A helical tyrosine, flanked by leucine and phenylalanine side chains, marked the binding site on the target, tRNA (cytidine/uridine-2'-O-)-methyltransferase TrmJ from Candidatus Cloacimonadota.

Target sequence: MAADLSRISIILVEPIYEGNVGAIARILNNFCFSDLRIVGSIPKKNDFYLAMHSKEILENAKLFDTLEDALVDLDRVIAFSRRKGKHKPVDLSPMQMASYVHDLPQFKIGLVFGRETYGLTNDEADLCPLRCHFSANPAFPSINLAQAVALACYEIRSLPQRVDEDMGRKMTDAVSKEELRKIHGYLYGVLQDINYFSERETTNWENFLRKVLVRMNPNKEMVYRLRQMFNRIHVLVTGKGKSYD

Starting 75-residue minibinder: DAALDAGLRIFADEEDRRYVRRIFRYQAEGDEERARREARKLMRRLLRRYGPRESRKYLVRLLARGADVVLPFIN

Predicted complex (target, then binder):
Amino acid sequence: MAADLSRISIILVEPIYEGNVGAIARILNNFCFSDLRIVGSIPKKNDFYLAMHSKEILENAKLFDTLEDALVDLDRVIAFSRRKGKHKPVDLSPMQMASYVHDLPQFKIGLVFGRETYGLTNDEADLCPLRCHFSANPAFPSINLAQAVALACYEIRSLPQRVDEDMGRKMTDAVSKEELRKIHGYLYGVLQDINYFSERETTNWENFLRKVLVRMNPNKEMVYRLRQMFNRIHVLVTGKGKSYD
Amino acid sequence: DAALDAGLRIFADEEDRRYVRRIFRYQAEGDEERARREARKLMRRLLRRYGPRESRKYLVRLLARGADVVLPFIN
């Protein structure tokens, strides 16, 4: 019954309060997660602090200068929001997030949590195509950082009991992140060549297509059919095909 | 203290809040057996009100606040 949770990385962007980091280390140990990543530094560390918390998790935690650096080896990335903003739509419920993680067993997946104060910057959020939000009691909707991590870990850990009923999923046929980047660039390039959107809309459409593709997790057949469809559109509008690099 | 009291507002029933206070008190006193008994009673009350999934999420929030004795009830 031991799920391989080492492929799942918990990433804290510039955590401010040492109490949260300590609580998170304890939670990761309790739920058998092991990969803690911190963009920035661990707030205030001393021997007593290490003795009170999961010392091994904190000592093995990896530090990064930027979020981009912390994500380099990860195949998929989900950002968690403690606030529901009009400009940052939620893509996955917590249960959908857990299913997403379990449907991709060969992939390394990052769960990104922003600063206690203001979360992720826009540039940091753009690195995370999928967003998940935990709703609290409607009367008191806020969830602190340690609670958000705990609930995310719980959702992932608890789902294997239901997945056991869907036996037969050992590997996904979803394409690699390299193939995703390639098809994303192709689809985006076709839309650009046919003037589908204005320059002011460029980032919007680039991010939307990336989100669609990572939610879809296409296999090779789906990539091929998308490529054929968009090449035909390119021919109809421009008179020429577009090569697939 | 004030941080604990603020966190208890998610519990709709005052009796549930009393159970949470006892859990933390017994845990602070090193009486894990009594803390665990109170956690079990709280879990029974939550199950009647919310069902299994939501009840466990309330306990996960207590775990995040330091109530390690609730871990067996979360599964």
């Amino acid at each position: 019954m031991a799920a391989d949770l080492s492929r799942i990385s918990i990433i804290l962007v510039e955590p401010i309060y040492e109490g949260n980091v300590g609580a998170i280390a304890r939670i990761l140990n309790n739920f058998c997660f092991s990969d803690l990543r911190i963009v920035g530094s661990i707030p205030k560390k001393n021997d007593f602090y290490l003795a009170m918390h999961s010392k091994e998790i904190l000592e093995n935690a990896k530090l990064f200068d930027t979020l981009e650096d912390a994500l380099v080896d990860l195949d998929r990335v989900i950002a968690f929001s403690r606030r529901k903003g009009k400009h940052k739509p939620v893509d996955l419920s917590p249960m959908q997030m857990a299913s997403y993680v379990h449907d991709l067993p060969q992939f390394k997946i990052g769960l990104v949590f922003g600063r206690e104060t203001y979360g992720l910057t826009n540039d940091e959020a753009d690195l995370c195509p999928l967003r998940c939000h935990f709703s609290a009691n409607p009367a008191f909707p806020s969830i602190n950082l340690a609670q958000a991590v705990a609930l995310a870990c719980y959702e992932i850990r608890s789902l294997p009991q239901r997945v056991d009923e869907d036996m037969g999923r050992k590997m996904t046929d979803a394409v690699s992140k390299e193939e995703l980047r390639k098809i994303h660039g192709y689809l985006y390039g076709v839309l650009q060549d046919i003037n589908y959107f204005s320059e002011r809309e460029t980032t919007n459409w680039e991010n939307f297509l990336r989100k669609v593709l990572v939610r879809m997790n296409p296999n090779k057949e789906m990539v091929y059919r998308l490529r054929q469809m968009f090449n035909r559109i390119h021919v109809l509008v421009t008179g020429k095909g577009k090569s697939y690099d | 203290d004030a941080a604990l009291d603020a966190g208890l507002r998610i519990f709709a029933d005052e009796e549930d809040r009393r159970y949470v206070r006892r859990i933390f008190r017994y845990q602070a006193e090193g009486d894990e057996e009594r803390a665990r008994r109170e956690a079990r009673k709280l879990m029974r009350r939550l199950l009647r009100r919310y069902g299994p999934r939501e009840s466990r999420k309330y306990l996960v929030r207590l775990l995040a606040r330091g109530a390690d004795v609730v871990l067996p009830f979360i599964n």

All structures and binding outcomes described here were computed, not measured. Each design was made from, and compared with, the best one so far, called the incumbent. Mutations always refer to the binder, and contact partners to the target.

## Design 1: Arg61Gln

Arg61, on binder helix 4, hydrogen-bonded to target Gln147 and the Ser142 backbone and lay against Leu151. With Arg61Gln, the modelled complex seemed more tightly bound, and this design became the incumbent. Glutamine kept the Gln147 bond and Leu151 contact, while binder Val60 reached target Phe31. The shorter, neutral side chain may have let the helix settle better.

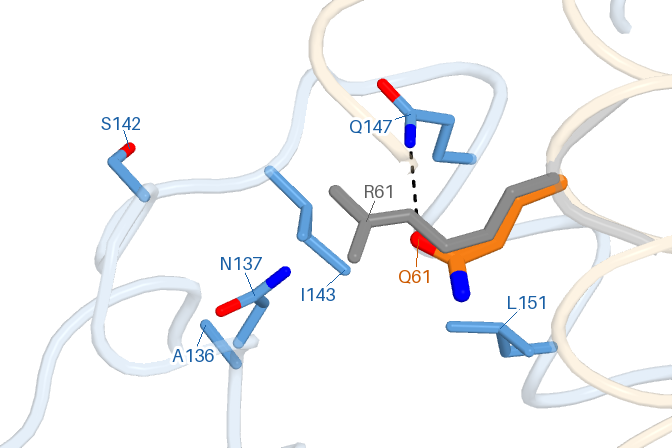
Arg61Gln near target Ser142, Gln147 and Leu151, with the old side chain gray, the new one orange and target residues blue. The close-ups each come from a single predicted structure, whose polar contacts are dashed; the discussion ignores those that don't recur across predictions.

## Design 2: Arg53Glu and Asp68Thr

Arg53 and Asp68 formed salt bridges with target Glu155 and Arg26, respectively. Predicted binding was far weaker than the incumbent's. No reliable pose emerged, but losing both charge pairs and placing an acid near Glu155 could each have contributed.

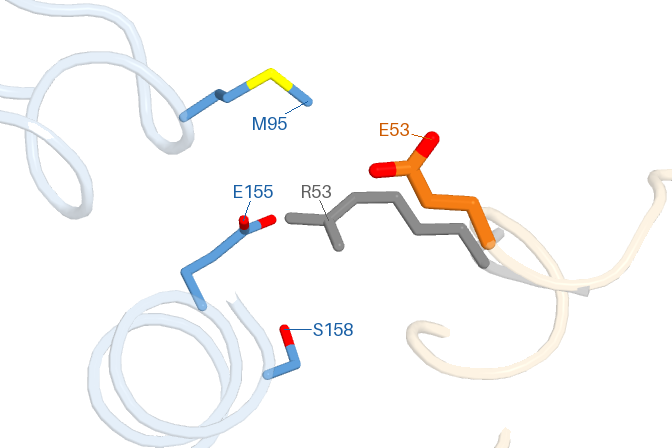
Arg53Glu overlaid on the earlier pose, near target Met95 and Glu155.

## Design 3: Gln61Tyr and Gly66Leu

Gln61 contacted target Gln147 and Leu151, while loop residue Gly66 grazed Arg26. The prediction marked this design as a much worse binder. Its placement was uncertain; tyrosine may have crowded the interface, or leucine strained the loop.

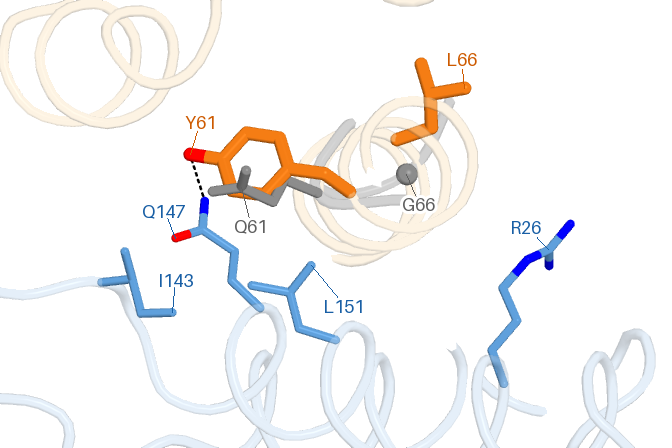
Gln61Tyr and Gly66Leu with target Arg26, Gln147 and Leu151.

## Design 4: Val60Tyr and Gln61Asn

Val60 sat among target Phe31, Ala150, Leu151 and Tyr154, beside the bond from Gln61 to Gln147. Introducing both mutations gave far looser predicted binding, without a dependable pose. Tyrosine may have overfilled the hydrophobic pocket, although asparagine's shorter reach could also have mattered.

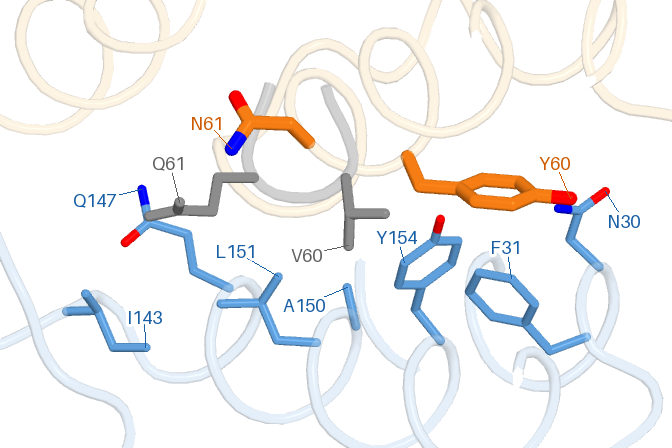
Val60Tyr and Gln61Asn with target Phe31, Gln147, Leu151 and Tyr154.

## Design 5: Ala64Ile

Ala64, on helix 4, rested against target Ala146 and Gln147. The variant's computed affinity decreased sharply. The binder could not be placed with confidence, suggesting too little room for a branched side chain.

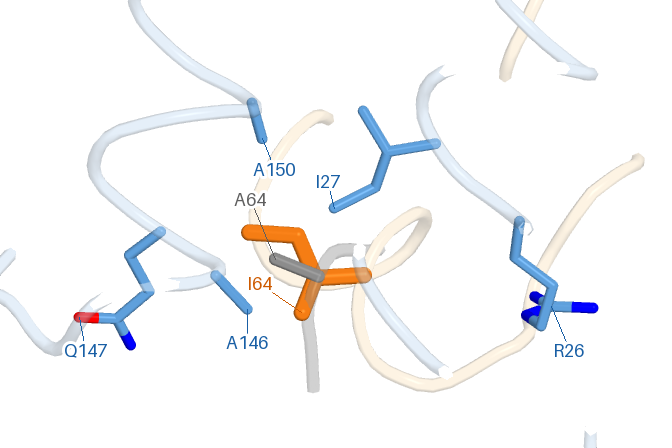
Ala64Ile with target Ile27, Ala146 and Gln147.

## Design 6: Arg53Tyr and Ile74Val

Arg53 paired with target Glu155, and Ile74, on helix 5, touched Phe31 and Tyr154. With both mutations, the modelled complex seemed more tightly bound, and both were carried forward. Tyr53 hydrogen-bonded to Glu155 and lay against it and Tyr154. Val74 kept only Phe31, and binder Arg9 lost contact with Phe140. Tyrosine plausibly added packing while removing a positive charge near target Arg162, but neither mutation was tested alone.

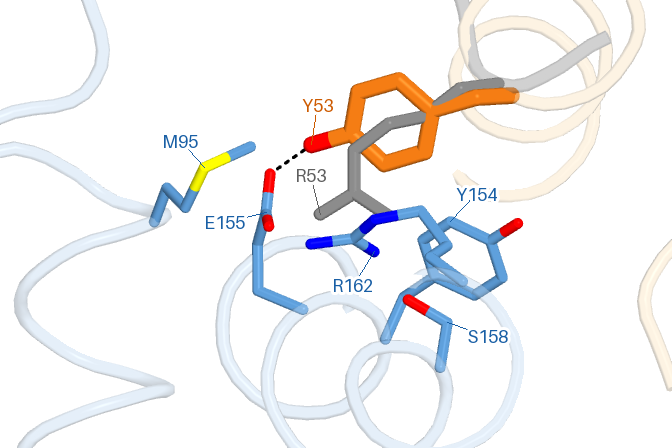
Arg53Tyr with target Tyr154, Glu155 and Arg162.

## Design 7: Tyr58Gln and Leu63Gln

Tyr58 had no consistent partner, whereas Leu63 covered target Ile27 and Phe31 and bonded to Arg26 through its backbone. Binding was predicted to be far weaker than the incumbent's, and the pose was unresolved. A polar amide probably suited that hydrophobic patch poorly, though losing Tyr58 might also have affected the binder's fold.

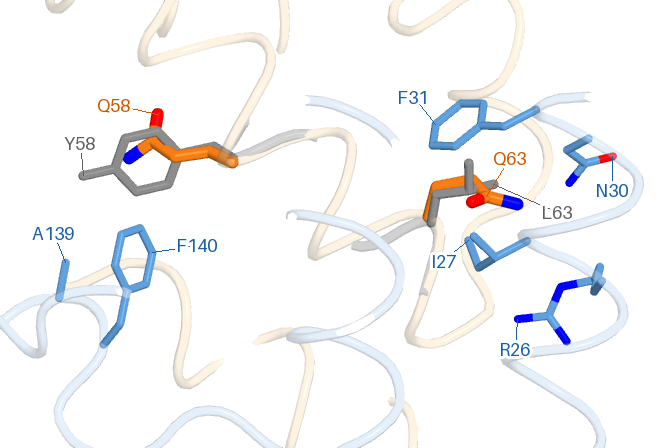
Leu63Gln and Tyr58Gln overlaid on the earlier pose, with target Ile27, Phe31 and Phe140.

## Design 8: Leu63His

This mutation changed only the leucine facing target Ile27 and Phe31. The result was a much worse predicted binder with no trustworthy pose, supporting the inference that this patch needed a nonpolar partner.

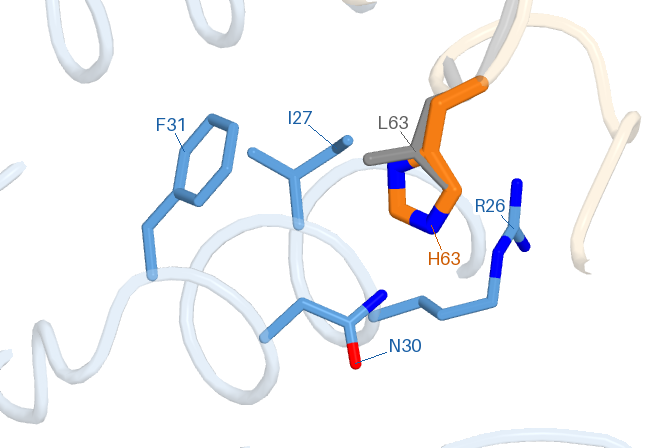
Leu63His overlaid on the earlier pose, with target Ile27 and Phe31.

## Design 9: Ala6Asn and Arg65Ser

Ala6, on helix 1, made no lasting contact; Arg65 hydrogen-bonded to target Asn144 and touched Gln147. Introducing the pair gave tighter predicted binding and a new incumbent. Asn6 met Asn144 and made a backbone hydrogen bond to Gln147. Ser65 also bonded to Gln147, while binder Gln61 switched from bonding to packing there, and Tyr53 reached Met95. The smaller serine may have made room for asparagine, but their effects were not separated.

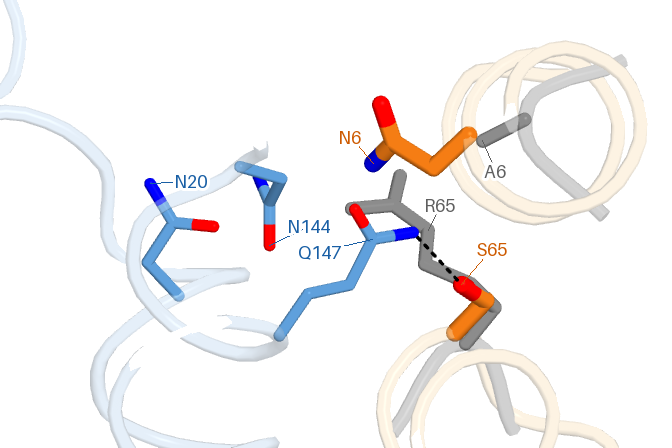
Arg65Ser and Ala6Asn with target Asn144 and Gln147.

## Design 10: Arg9Leu and Tyr53Val

In the incumbent, Arg9 again touched target Phe140, while Tyr53 engaged Met95, Glu155 and Arg162. The variant's predicted affinity decreased. Leu9 only brushed Pro141 and Val53 had no stable partner, so both were probably too short to replace the original contacts.

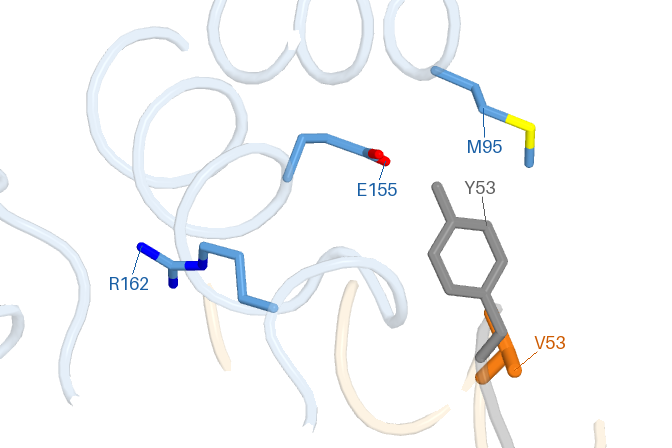
Tyr53Val with target Met95, Glu155 and Arg162.

## Design 11: Val60Leu

Val60 occupied the pocket lined by target Phe31, Ala150, Leu151 and Tyr154. With Val60Leu, the modelled complex seemed far more loosely bound. Leucine lost Ala150 and Leu151, and binder Tyr53 lost Met95. The pocket apparently selected for size and shape as well as hydrophobicity.

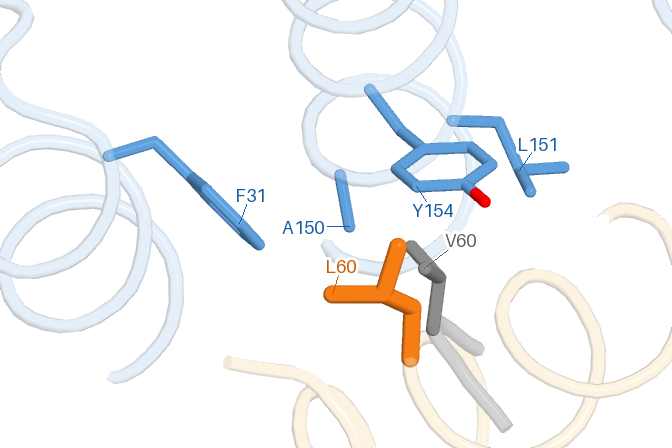
Val60Leu with target Phe31, Ala150, Leu151 and Tyr154.

## Design 12: Ile10Met and Asn75Asp

Ile10 grazed target Asn137 and Gln147, and the terminal Asn75 hydrogen-bonded to Arg157. Computed binding was weaker than the incumbent's. Met10 lightly touched Phe140 and Gln147, while Asp75 formed a salt bridge with Arg157. These contacts did not explain the decline.

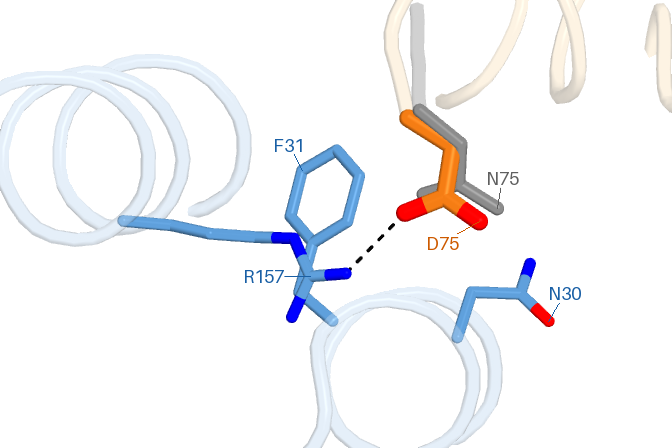
Asn75Asp with target Asn30, Phe31 and Arg157.

## Design 13: Ile10Lys and Lys57Val

Ile10 skirted target Asn137 and Gln147, whereas Lys57 lay along Leu151 and Tyr154. This design was expected to be a much worse binder. The pose shifted, with Lys10 bonding to the Ser142 backbone and Val57 meeting Phe140. Binder helix 5 gained contacts, but Asn6 and Tyr53 lost some. Either mutation could have displaced the binder.

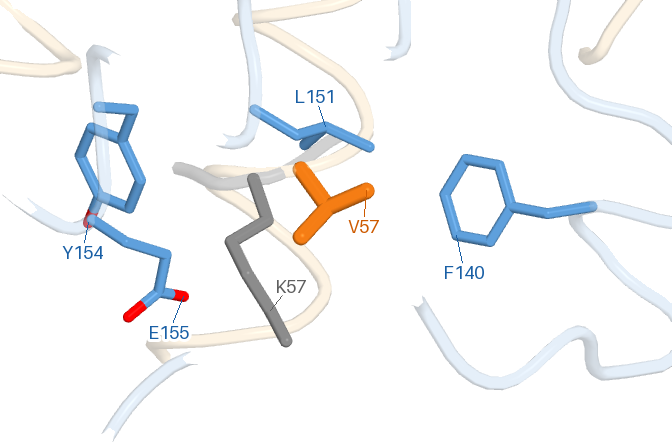
Lys57Val with target Phe140, Leu151 and Tyr154.

## Design 14: Lys57Phe

Here only the lysine against target Leu151 and Tyr154 changed. Introducing phenylalanine gave far looser predicted binding. The ring kept Leu151 but traded Tyr154 for Phe134 and Phe140, while binder Asn6, Tyr53 and Ala64 lost contacts. Lysine's flexible hydrocarbon stem apparently fitted without disturbing the wider interface.

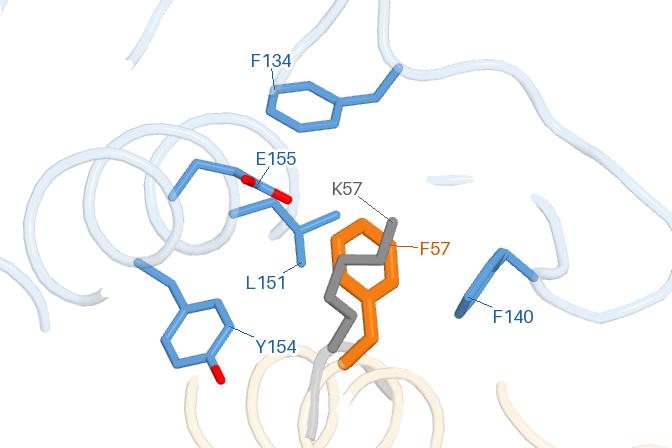
Lys57Phe with target Phe134, Phe140, Leu151 and Tyr154.

## Design 15: Ala64Ser

Ala64 now nestled against target Ile27, Ala146 and Gln147. The variant's predicted affinity fell steeply, leaving no reliable pose. Burying a hydroxyl was probably costly; together with Ala64Ile, this suggested a position that had to be both small and nonpolar.

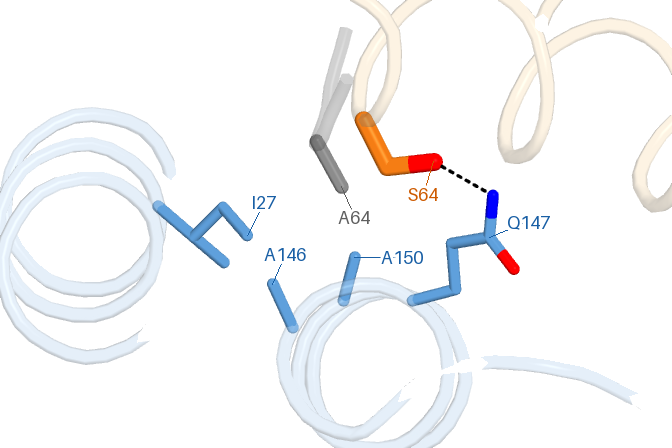
Ala64Ser with target Ile27, Ala146 and Gln147.

## Design 16: Asn6His and Arg9Ser

Asn6 contacted target Asn144 and Gln147, and Arg9 leaned on Phe140. With both mutations, the modelled complex seemed much more loosely bound. His6 hydrogen-bonded to Asn144 and Ser9 still touched Phe140, but the backbone bond to Gln147 disappeared, as did the contact of Tyr53 with Met95. Those losses may have outweighed the new bond.

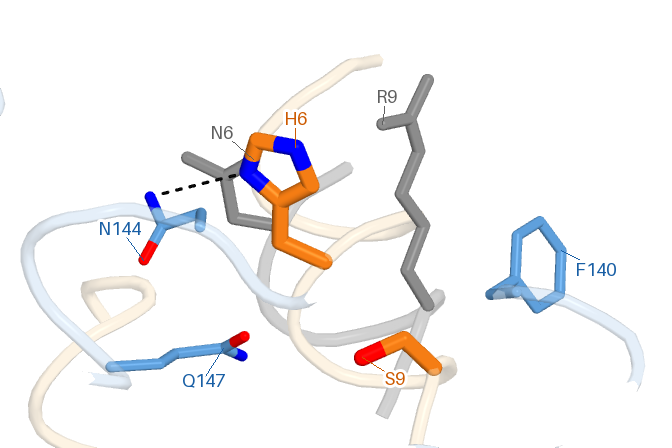
Asn6His and Arg9Ser with target Phe140, Asn144 and Gln147.

## Design 17: Arg9Met and Leu63Glu

Arg9 touched target Phe140, and Leu63 covered Ile27 and Phe31. Predicted binding was far weaker than the incumbent's. Met9 only skimmed Asn137 and Phe140. Glu63 gained a salt bridge with Arg26 and a hydrogen bond to Asn30 but left the hydrophobic patch, and binder Ala64 lost Ile27. The polar contacts probably could not replace the lost packing, consistent with the other mutations at position 63.

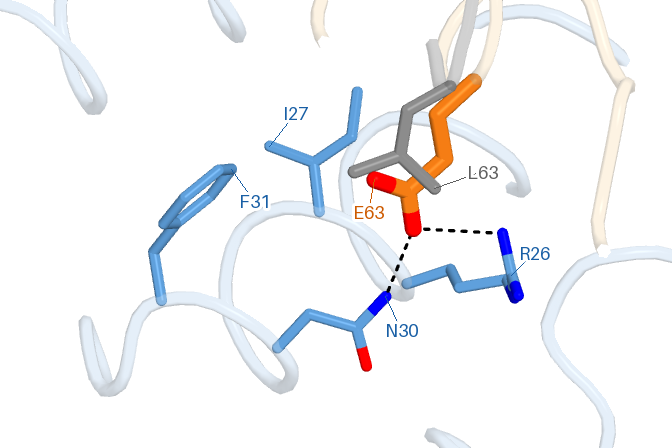
Leu63Glu with target Arg26, Ile27, Asn30 and Phe31.

## Design 18: Ala12Thr and Gln61Val

Loop residue Ala12 grazed target Asn137, and Gln61 rested on Gln147 and Leu151. Predicted affinity was roughly maintained, and the incumbent was retained. Thr12 had no consistent partner; Val61 kept glutamine's partners and added Phe140, while binder Ala64 lost Ala146. Packing alone apparently sufficed at position 61 in this background.

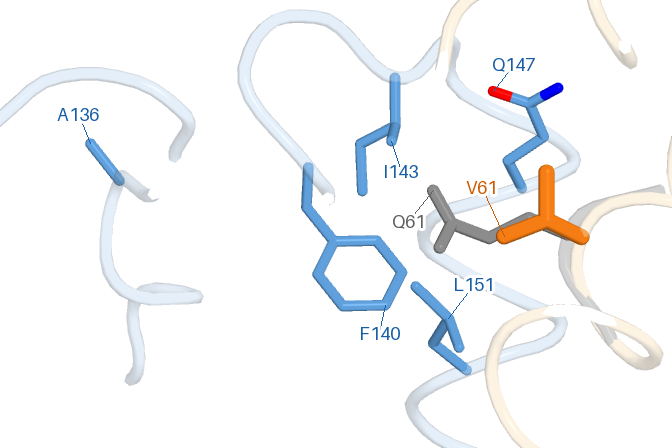
Gln61Val with target Phe140, Gln147 and Leu151.

## The preferred interface

Design 9 was the best overall and was predicted to bind far better than the start. It carried Ala6Asn, Arg53Tyr, Arg61Gln, Arg65Ser and Ile74Val.

Final sequence: DAALDNGLRIFADEEDRRYVRRIFRYQAEGDEERARREARKLMRRLLRRYGPYESRKYLVQLLASGADVVLPFVN

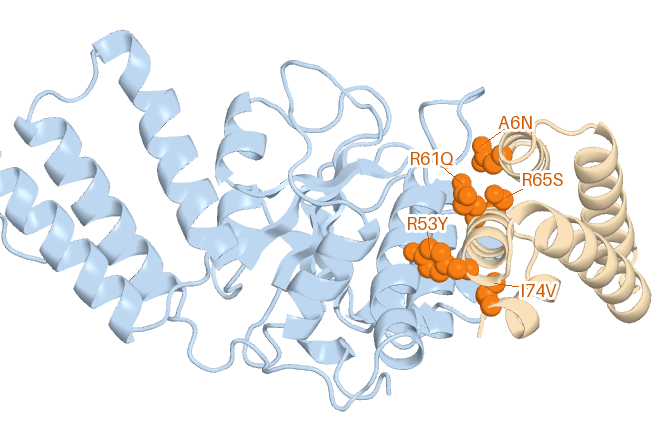
The final complex, with the target pale blue, the binder pale orange and side chains that differ from the start as orange spheres.

The predictions favored a closely fitted nonpolar face on binder helix 4: compact Val60 in the pocket between target Phe31 and Tyr154, Leu63 over Ile27 and Phe31, and small Ala64 against Ile27 and Ala146. Beside these, they favored flexible Lys57 along Leu151 and Tyr154, and glutamine over arginine at position 61, where valine also appeared acceptable.

Support for the rim came from paired mutations and was less certain. The favored arrangement placed binder Tyr53 against target Glu155, small polar Asn6 and Ser65 around Gln147, Arg9 on Phe140, Val74 on Phe31 and acidic Asp68 opposite Arg26. The predictions disfavored extra bulk at positions 60 and 64, polarity at 63 and 64, phenylalanine at 57, and new salt bridges gained at the expense of hydrophobic packing.